The target is the 50S ribosomal protein L7ae from Synergistales, and the binder is a nanobody; both are numbered straight along the chains shown.

Target sequence: MPLNELASNRRVVGVRQVSRKMRSGQLQKLFLARDAEEERVKELLEEAERQNLELEWCETMEMLGRACAISRKAAAAGLLREKWKNIE
Starting nanobody sequence: QVQLQESGGGLVQAGGSLRLSCAASGSWFGNRTMGWYRQAPGKQRELLASINADGRITYADSVKDRFTISRDNAKNTVYLQINSLKPEDTAVYYCNSALSFRSYSFLEYWGQGTQVTVSS

The predicted pose of the binder on its target:
Amino acid sequence: MPLNELASNRRVVGVRQVSRKMRSGQLQKLFLARDAEEERVKELLEEAERQNLELEWCETMEMLGRACAISRKAAAAGLLREKWKNIE
Amino acid sequence: QVQLQESGGGLVQAGGSLRLSCAASGSWFGNRTMGWYRQAPGKQRELLASINADGRITYADSVKDRFTISRDNAKNTVYLQINSLKPEDTAVYYCNSALSFRSYSFLEYWGQGTQVTVSS
């Protein structure tokens, strides 16, 4: 299934939730819908660039919402960093 | 923010070759379409080659048999091999970086350029 990482318990969805987790340094990866309006995602993109976050595209907000198992469209989703690191 | 630094330009005789490098500082290199442009005095800047994040390459028709773009994501560097050089290739060569798959002007970056001069 495309975007299979969003079936994880580390998923957050929505511009506001993603922004909050990103600003607190908790986000590992950003997912964006290509059809989202620039104004909705500009601050997310600027911060994701600063943090060098991995980025994956989804073609539409409808597809991204579906990948997150929600009933609405989503412009953005994210994958939280693992709370604990593997100690080598 | 991304800073781009071109190198490898210089003076070369017609028929010769150069390898241009563009080192990118900052972030998101693996998500970028990297491009090479050139601008001769009094001319418009022209796209020569680009390579997107998934490795898809585009060349301008005027150079496609002589120029080769490549990228090394481990070194955050893009290259342009320029062969069979002609005096009309004399120009400043610029590296460009843009986000792949959806462009935004606020994420587009340019290098300062490197001069290539081809003597006859």

The structures and the outcomes below are all computed: each result is a modelled change in binding, and nothing here has been measured.

What happens if the starting nanobody takes Trp28Leu/Asn31His/Phe106Leu/Glu108Asp, two edits in its first binding loop (CDR1) and two in its third (CDR3)? Predicted binding is sharply reduced. In the starting design, the binder's Trp28 packs against target residues Leu45, Ala48, Glu49, Asn52 and Leu55, and also hydrogen-bonds to Asn52 and to the backbone of Leu53. Phe106 covers Glu38, Lys42, Leu45 and Glu46. Asn31 makes only slight contact, and Glu108 none that lasts. With the edits, the model no longer places the binder reliably, so there are no new contacts to read. One likely contributor is leucine at 28, which is smaller than tryptophan and has no ring nitrogen to hydrogen-bond with. The starting design remains the current lead.

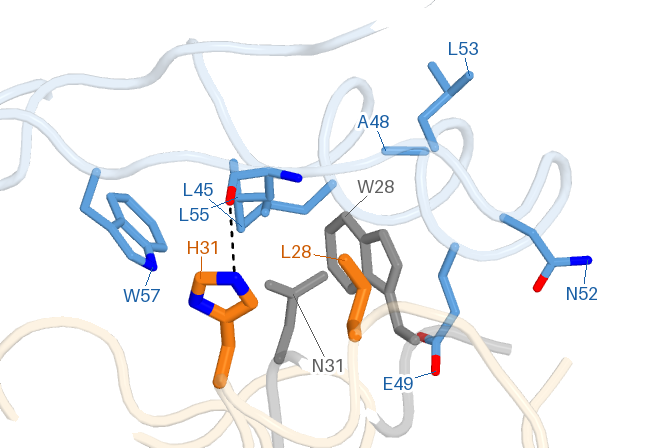
Trp28Leu and Asn31His in close-up, with the old side chains gray, the new ones orange, and the target's Leu45, Ala48, Glu49, Asn52, Leu53, Leu55 and Trp57 blue. Throughout, dashed lines are the polar contacts of just the one model drawn; the text follows the consensus of the predictions, so the two can differ.

Would Leu99Ile/Phe106Leu, both in CDR3, make a better partner? The pair is predicted to weaken binding. Leu99 packs on the target's Leu55 and Trp57, while Ile99 only grazes Trp57. At 106, the smaller leucine keeps Lys42 but gives up Glu38, Leu45 and Glu46. Phe101 gains packing on Glu38 and Val41, yet Ser27 loses its contacts with Glu49 and Asn52, and Trp28 loses its backbone hydrogen bond to Asn52. The overall loss of contact fits the result, but the two edits cannot be told apart. Neither is kept.

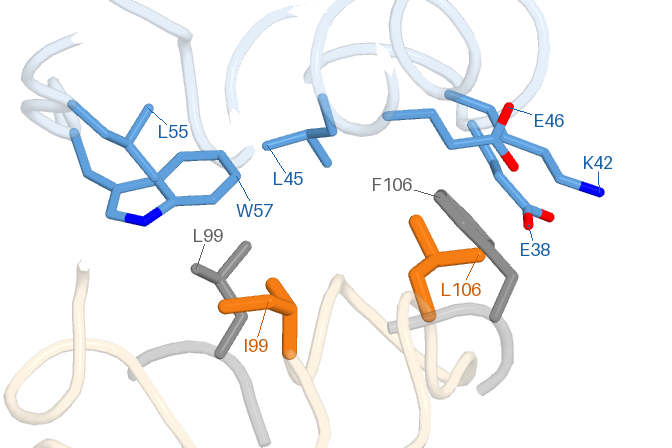
Phe106Leu and Leu99Ile in close-up, with the target's Glu38, Lys42, Leu45, Glu46, Leu55 and Trp57.

Now keep Phe106 and try Asn31His/Ile57Thr/Leu99Ile/Tyr104Thr, which touches all three binding loops. Which way does it go? Predicted binding is improved, and all four edits carry forward into a new current lead. His31 gains a side-chain hydrogen bond to the backbone of the target's Leu55 and packs on that residue, where Asn31 made little contact. Ile99 touches Leu45 and Trp57 only lightly. Thr104 keeps Glu38 but drops the contacts Tyr104 had with Val41, Leu45 and Trp57. Residue 57, in CDR2, has no steady target contact before or after. Phe101 reaches further, onto Arg34, Ala36 and Glu38, although the contacts lost at Ser27 and Trp28 in the previous round are lost here too. The new histidine bond may help, but four edits arrived together and none can claim the gain.

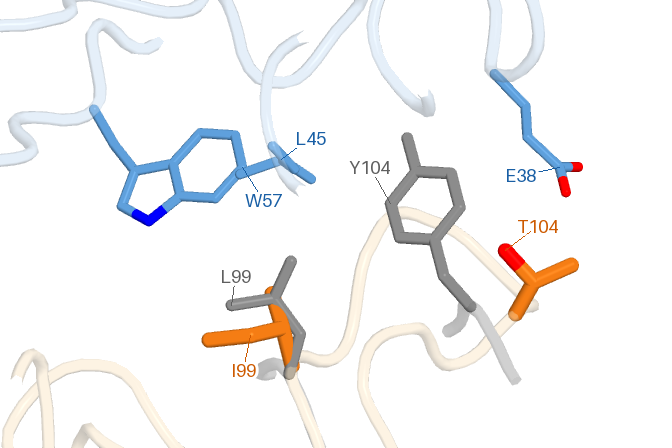
Tyr104Thr and Leu99Ile in close-up, with the old binder laid onto the new pose and the target's Glu38, Leu45 and Trp57 shown.

From this lead, what does Ser27Thr/Arg32Ser/Thr104Gly/Tyr109His do, with two edits in CDR1 and two in CDR3? It brings a large predicted loss. Before the edits, Ser27 hydrogen-bonds to the target's Asn52, Arg32 forms a salt bridge with Glu49, Thr104 packs on Glu38, and Tyr109 both hydrogen-bonds to and packs on Glu49. Afterwards the modelled pose is too uncertain to interpret. Serine at 32 has no charge to pair with Glu49, which probably contributes, though the round cannot isolate it. The lead stands.

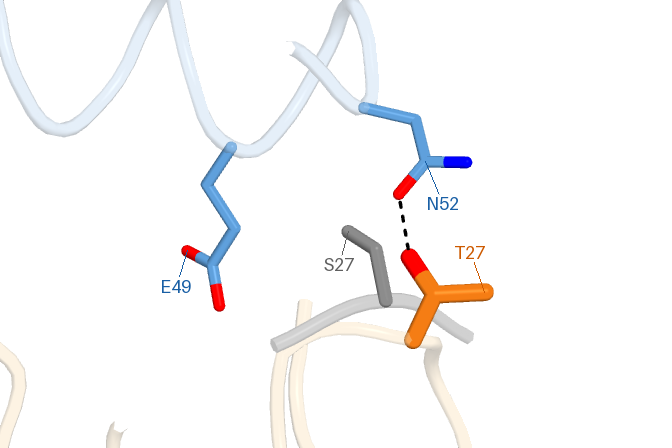
Ser27Thr in close-up, with the target's Glu49 and Asn52.

How does the CDR3 loop respond to Phe101Arg/Arg102Lys/Phe106Tyr/Tyr109His? Predicted binding falls steeply. Phe101 packs on the target's Arg34, Ala36, Glu38, Val41 and Trp57; Arg101 keeps packing only on Trp57, while its side chain hydrogen-bonds to the backbones of Arg34 and Ala36. Lys102 loses the bonds Arg102 made to the backbones of Asp35 and Ala36. Tyr106 holds the same three neighbors as Phe106, and His109 keeps the hydrogen bond to Glu49 but not the packing. A charged arginine is probably a poorer match for greasy Val41 than phenylalanine is. The edits are dropped.

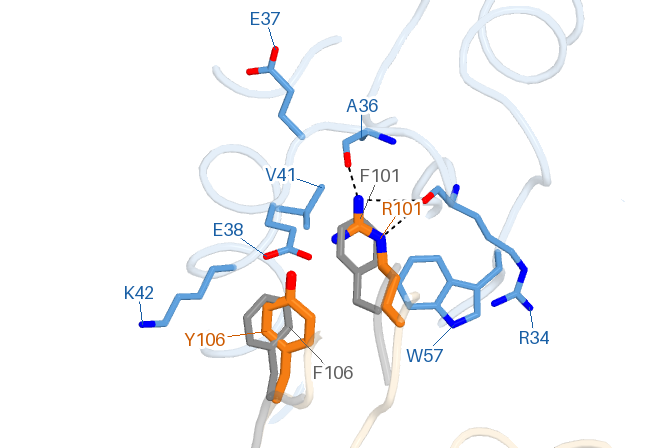
Phe101Arg and Phe106Tyr in close-up, with the target's Arg34, Ala36, Glu37, Glu38, Val41, Lys42 and Trp57.

What if the positive charge is moved, with Arg32Tyr in CDR1 and Thr104Lys in CDR3? This pair is predicted to weaken binding. Lys104 does form a new salt bridge with the target's Glu38 and still packs on it, and Ser27 gains a backbone hydrogen bond to Asn52. Tyr32, however, has only a hydrogen bond to Glu49 where Arg32 had a salt bridge. The likely reading is that the charge pairing lost at Glu49 costs more than the one gained at Glu38. Arg32 and Thr104 stay.

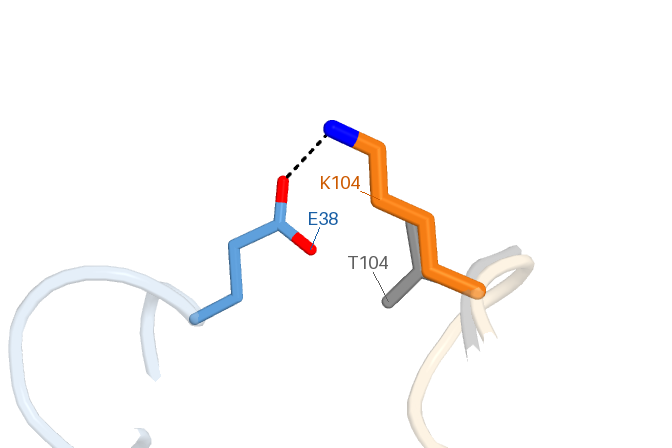
Thr104Lys in close-up, with the target's Glu38.

Does His31Gln/Ser100Asp/Arg102Gly/Phe106Leu, one edit in CDR1 and three in CDR3, shift the balance? Predicted binding is essentially unchanged. Gln31 keeps the contacts His31 has with the target's Leu55 and adds a hydrogen bond to Trp57. Asp100 gains a backbone hydrogen bond to Arg34, and Phe101 picks up Glu37. Against that, Gly102 loses both hydrogen bonds to the backbones of Asp35 and Ala36. Leu106 still packs on Glu38, Lys42 and Leu45. Gains and losses may simply cancel. With no predicted advantage, the edits are not carried forward.

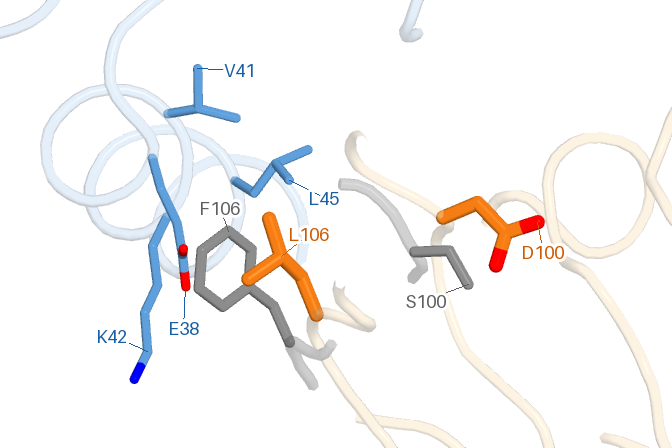
Phe106Leu and Ser100Asp in close-up, with the target's Glu38, Val41, Lys42 and Leu45.

Can the lead accept Trp28Phe/Ile99Val/Leu107Ala/Tyr109Arg, one edit in CDR1 and three in CDR3? The prediction is a loss. Phe28 stays on the target's Ala48, Glu49 and Leu55 but gives up Leu45 and the hydrogen bond to the backbone of Leu53. Ala107 keeps Glu49 and loses Leu45 and Glu46. Val99 packs on Leu45 and Glu49, and Arg109 forms a salt bridge with Glu49, so some contacts are gained. The smaller side chains at 28 and 107 probably cover too little of the surface for those gains to make up. The lead is unchanged.

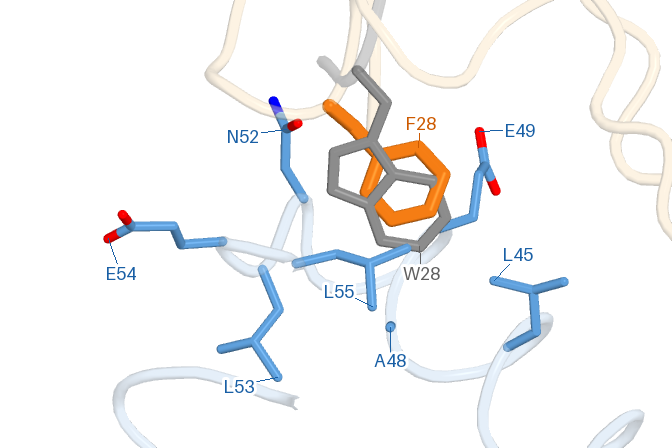
Trp28Phe in close-up, with the target's Leu45, Ala48, Glu49, Asn52, Leu53, Glu54 and Leu55.

Ile99Leu/Leu107Ile swaps the two closely related side chains at two CDR3 positions. Does so mild an exchange matter? It does: a large predicted loss follows. Leu99 packs on the target's Leu45 more firmly than Ile99, which only brushes Leu45 and Trp57. Ile107 keeps Leu45 and Glu46 but loses Glu49. These shifts are small, and they do not explain a drop of this size. Ile99 and Leu107 remain.

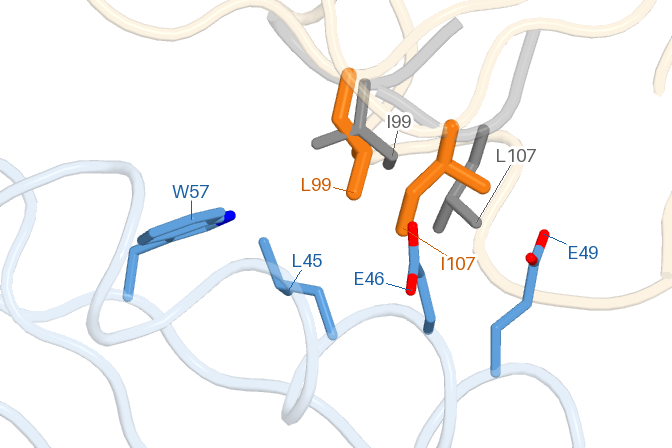
Leu107Ile and Ile99Leu in close-up, with the target's Leu45, Glu46, Glu49 and Trp57.

What about Leu107Gly/Tyr109Arg, near the end of CDR3? Predicted binding is again greatly reduced. Leu107 packs on the target's Leu45, Glu46 and Glu49, and Tyr109 adds a hydrogen bond and packing at Glu49. Once edited, the binder has no dependable modelled position. Glycine has no side chain to rest on Leu45, a plausible part of the problem. The current lead keeps both original residues.

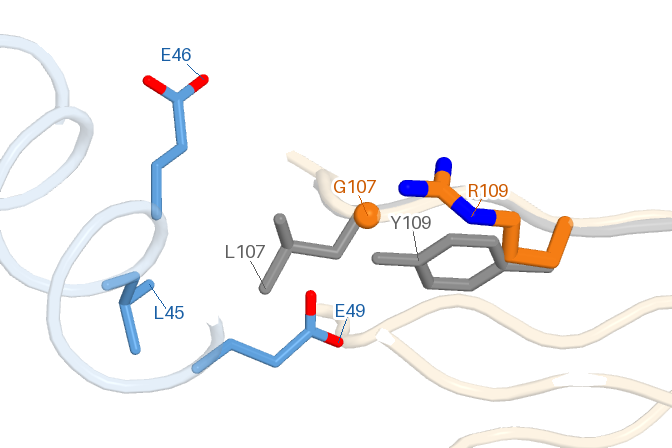
Leu107Gly and Tyr109Arg in close-up, laid onto the earlier design's pose, with the target's Leu45, Glu46 and Glu49.

And if the side chain at 107 grows while its neighbor shrinks, as in Phe106Val/Leu107Tyr? The computed outcome is much weaker binding. In the lead, Phe106 packs on the target's Glu38, Lys42 and Leu45, next to Leu107 on Leu45, Glu46 and Glu49. The edited pose cannot be trusted, so the new contacts are unknown. Tyrosine is larger and more polar than leucine and may not suit the spot beside Leu45. Neither edit is adopted.

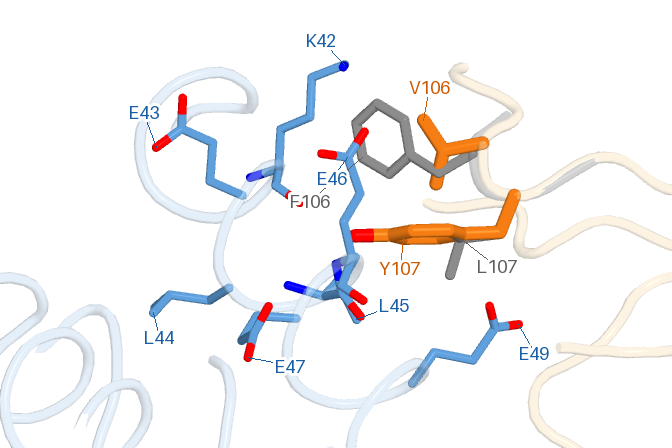
Leu107Tyr and Phe106Val in close-up, laid onto the earlier design's pose, with the target's Lys42, Glu43, Leu44, Leu45, Glu46, Glu47 and Glu49.

Is a larger aromatic ring useful in the middle of CDR3, as in Phe101Trp/Leu107Ile? Binding is predicted to weaken markedly. Trp101 holds the target's Arg34, Ala36, Val41 and Trp57, adds Leu45 and a hydrogen bond to the backbone of Ala36, and loses only Glu38. Ile107 again lets go of Glu49. Trp101 looks well placed, so the contacts do not account for the result. The lead carries on with Phe101 and Leu107.

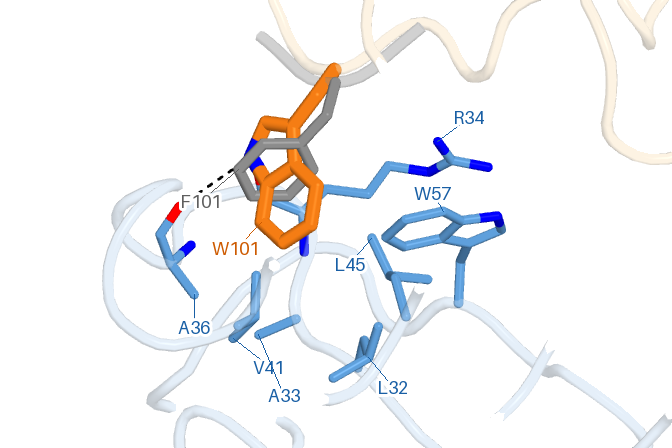
Phe101Trp in close-up, with the target's Leu32, Ala33, Arg34, Ala36, Val41, Leu45 and Trp57.

What does Arg102Lys/Phe106Leu do, a pair of CDR3 edits that each appeared earlier in other company? Together they are predicted to strengthen binding, and both enter the current lead. Lys102 packs on the target's Asp35 and keeps a hydrogen bond to the backbone of Ala36, though not the one to the backbone of Asp35. Leu106 retains Lys42 and loses Glu38 and Leu45, while Phe101 no longer packs on Ala36. Visible contact shrinks, so the contacts do not explain the gain, and the edits cannot be credited separately.

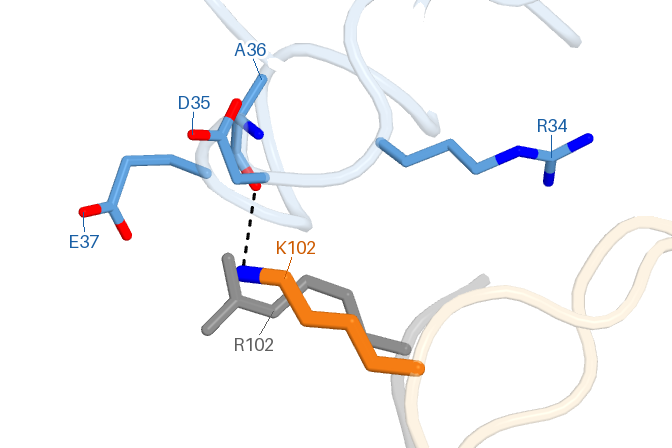
Arg102Lys in close-up, with the target's Arg34, Asp35, Ala36 and Glu37.

With that lead in place, how does Phe101Ile/Tyr109Val fare, still within CDR3? The model predicts a large loss. Ile101 keeps the target's Trp57 but drops Arg34, Glu38 and Val41. Val109 has no steady contact, where Tyr109 hydrogen-bonds to and packs on Glu49. Lys102 also loses its bond to Ala36. New hydrogen bonds from His31 to Trp57 and from Thr104 to Glu38 do not compensate. Valine's side chain cannot hydrogen-bond, which probably explains part of the loss at Glu49. Phe101 and Tyr109 stay.

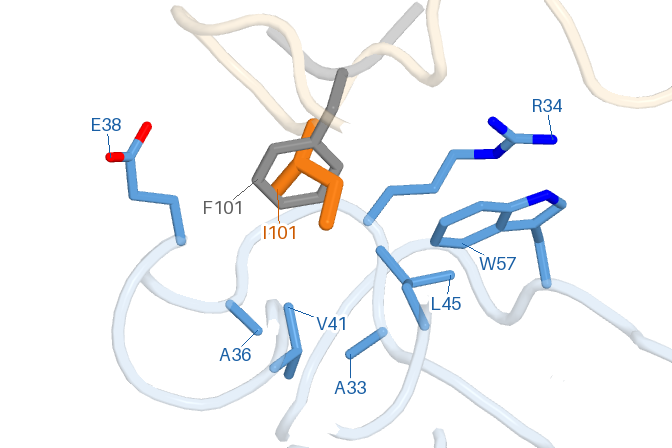
Phe101Ile in close-up, with the target's Ala33, Arg34, Ala36, Glu38, Val41, Leu45 and Trp57.

Could greasier CDR1 and a larger CDR3 side chain work together, as Arg32Leu/Leu107Tyr? Predicted binding drops heavily. The lead's Arg32 has its salt bridge with the target's Glu49, and Leu107 packs on Leu45, Glu46 and Glu49. No trustworthy pose emerges for the edited binder. Leucine cannot pair with the charge on Glu49, a likely contributor. Both edits are set aside.

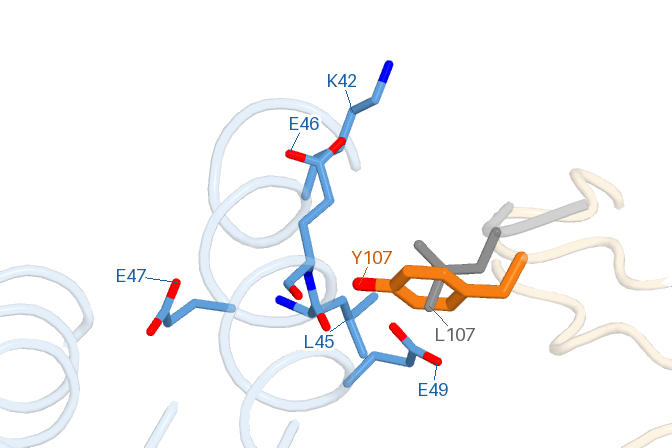
Leu107Tyr in close-up, with the target's Lys42, Leu45, Glu46, Glu47 and Glu49.

What becomes of the lead with Ser27Val in CDR1 and Ile99Pro/Lys102Val/Thr104Asp in CDR3? A severe loss is predicted. Ser27 had hydrogen-bonded to the target's Asn52, Lys102 had packed on Asp35 and bonded to the backbone of Ala36, and Thr104 had packed on Glu38; Ile99 had made only light contact. The model gives no firm pose to replace them. Aspartate at 104 would put a negative charge near Glu38, so repulsion may play a part. The lead holds.

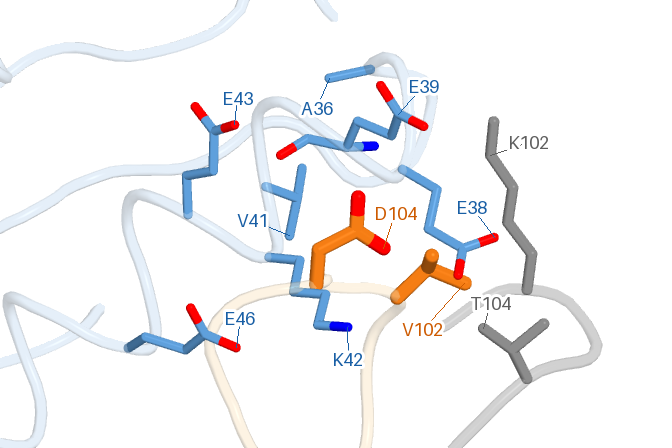
Lys102Val and Thr104Asp in close-up, laid onto the earlier design's pose, with the target's Ala36, Glu38, Glu39, Val41, Lys42, Glu43 and Glu46.

Does Phe101Trp/Leu107Ile behave differently now that Lys102 and Leu106 are present? It does not: the predicted loss is large once more. Trp101 packs on the target's Ala36, Glu38, Val41, Leu45 and Trp57 and hydrogen-bonds to the backbone of Ala36, giving up Arg34. Ile107 loses Glu49, Thr104 loses Glu38, and Leu106 gains Glu38. As before, a well-contacted tryptophan comes with weaker predicted binding, and the contacts do not show why. The lead is kept.

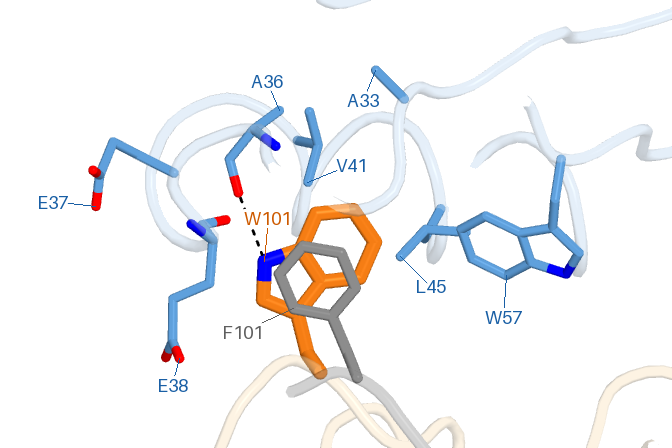
Phe101Trp in close-up, with the target's Ala33, Ala36, Glu37, Glu38, Val41, Leu45 and Trp57.

The best design overall is therefore the one that took on Arg102Lys/Phe106Leu, on top of Asn31His/Ile57Thr/Leu99Ile/Tyr104Thr. Its predicted gain over the starting nanobody is large.

Final nanobody sequence: QVQLQESGGGLVQAGGSLRLSCAASGSWFGHRTMGWYRQAPGKQRELLASINADGRTTYADSVKDRFTISRDNAKNTVYLQINSLKPEDTAVYYCNSAISFKSTSLLEYWGQGTQVTVSS

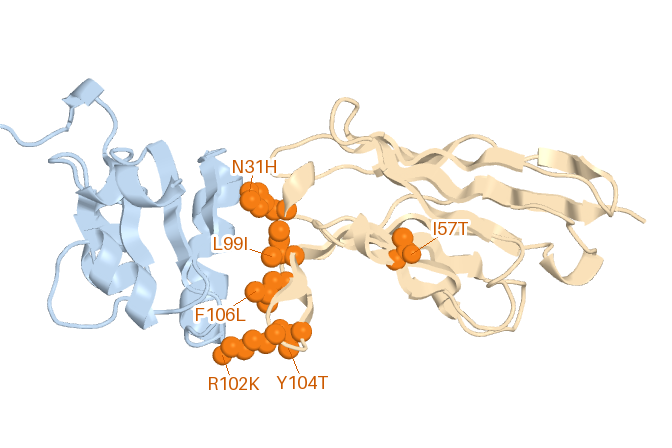
The whole final complex, with the target pale blue, the binder pale orange, and the side chains that differ from the start as orange spheres.

What does this target want from a binder? The predictions favor a greasy center with charged and polar contacts around it. Trp28 suits the patch formed by Leu45, Ala48 and Leu55, and both smaller replacements came with losses. Phe101 suits Val41 and Trp57: arginine, isoleucine and tryptophan all accompanied large losses, so neither less grease nor a bigger ring is favored. Leu107 belongs against Leu45, and every replacement tried there, even isoleucine, came with a loss.

Around that center, Glu49 favors a positive charge at 32 and a tyrosine at 109. Near Glu38, small Thr104 is preferred; lysine, glycine and aspartate there all came in losing combinations. His31 and Lys102 reach the backbones of Leu55 and Ala36, though glutamine at 31 and glycine at 102 sat in a round that changed nothing. Leucine at 106 depends on its company, having appeared in losing, neutral and winning sets. These edits nearly always came in groups, so each preference is a lead to test alone, not a settled rule.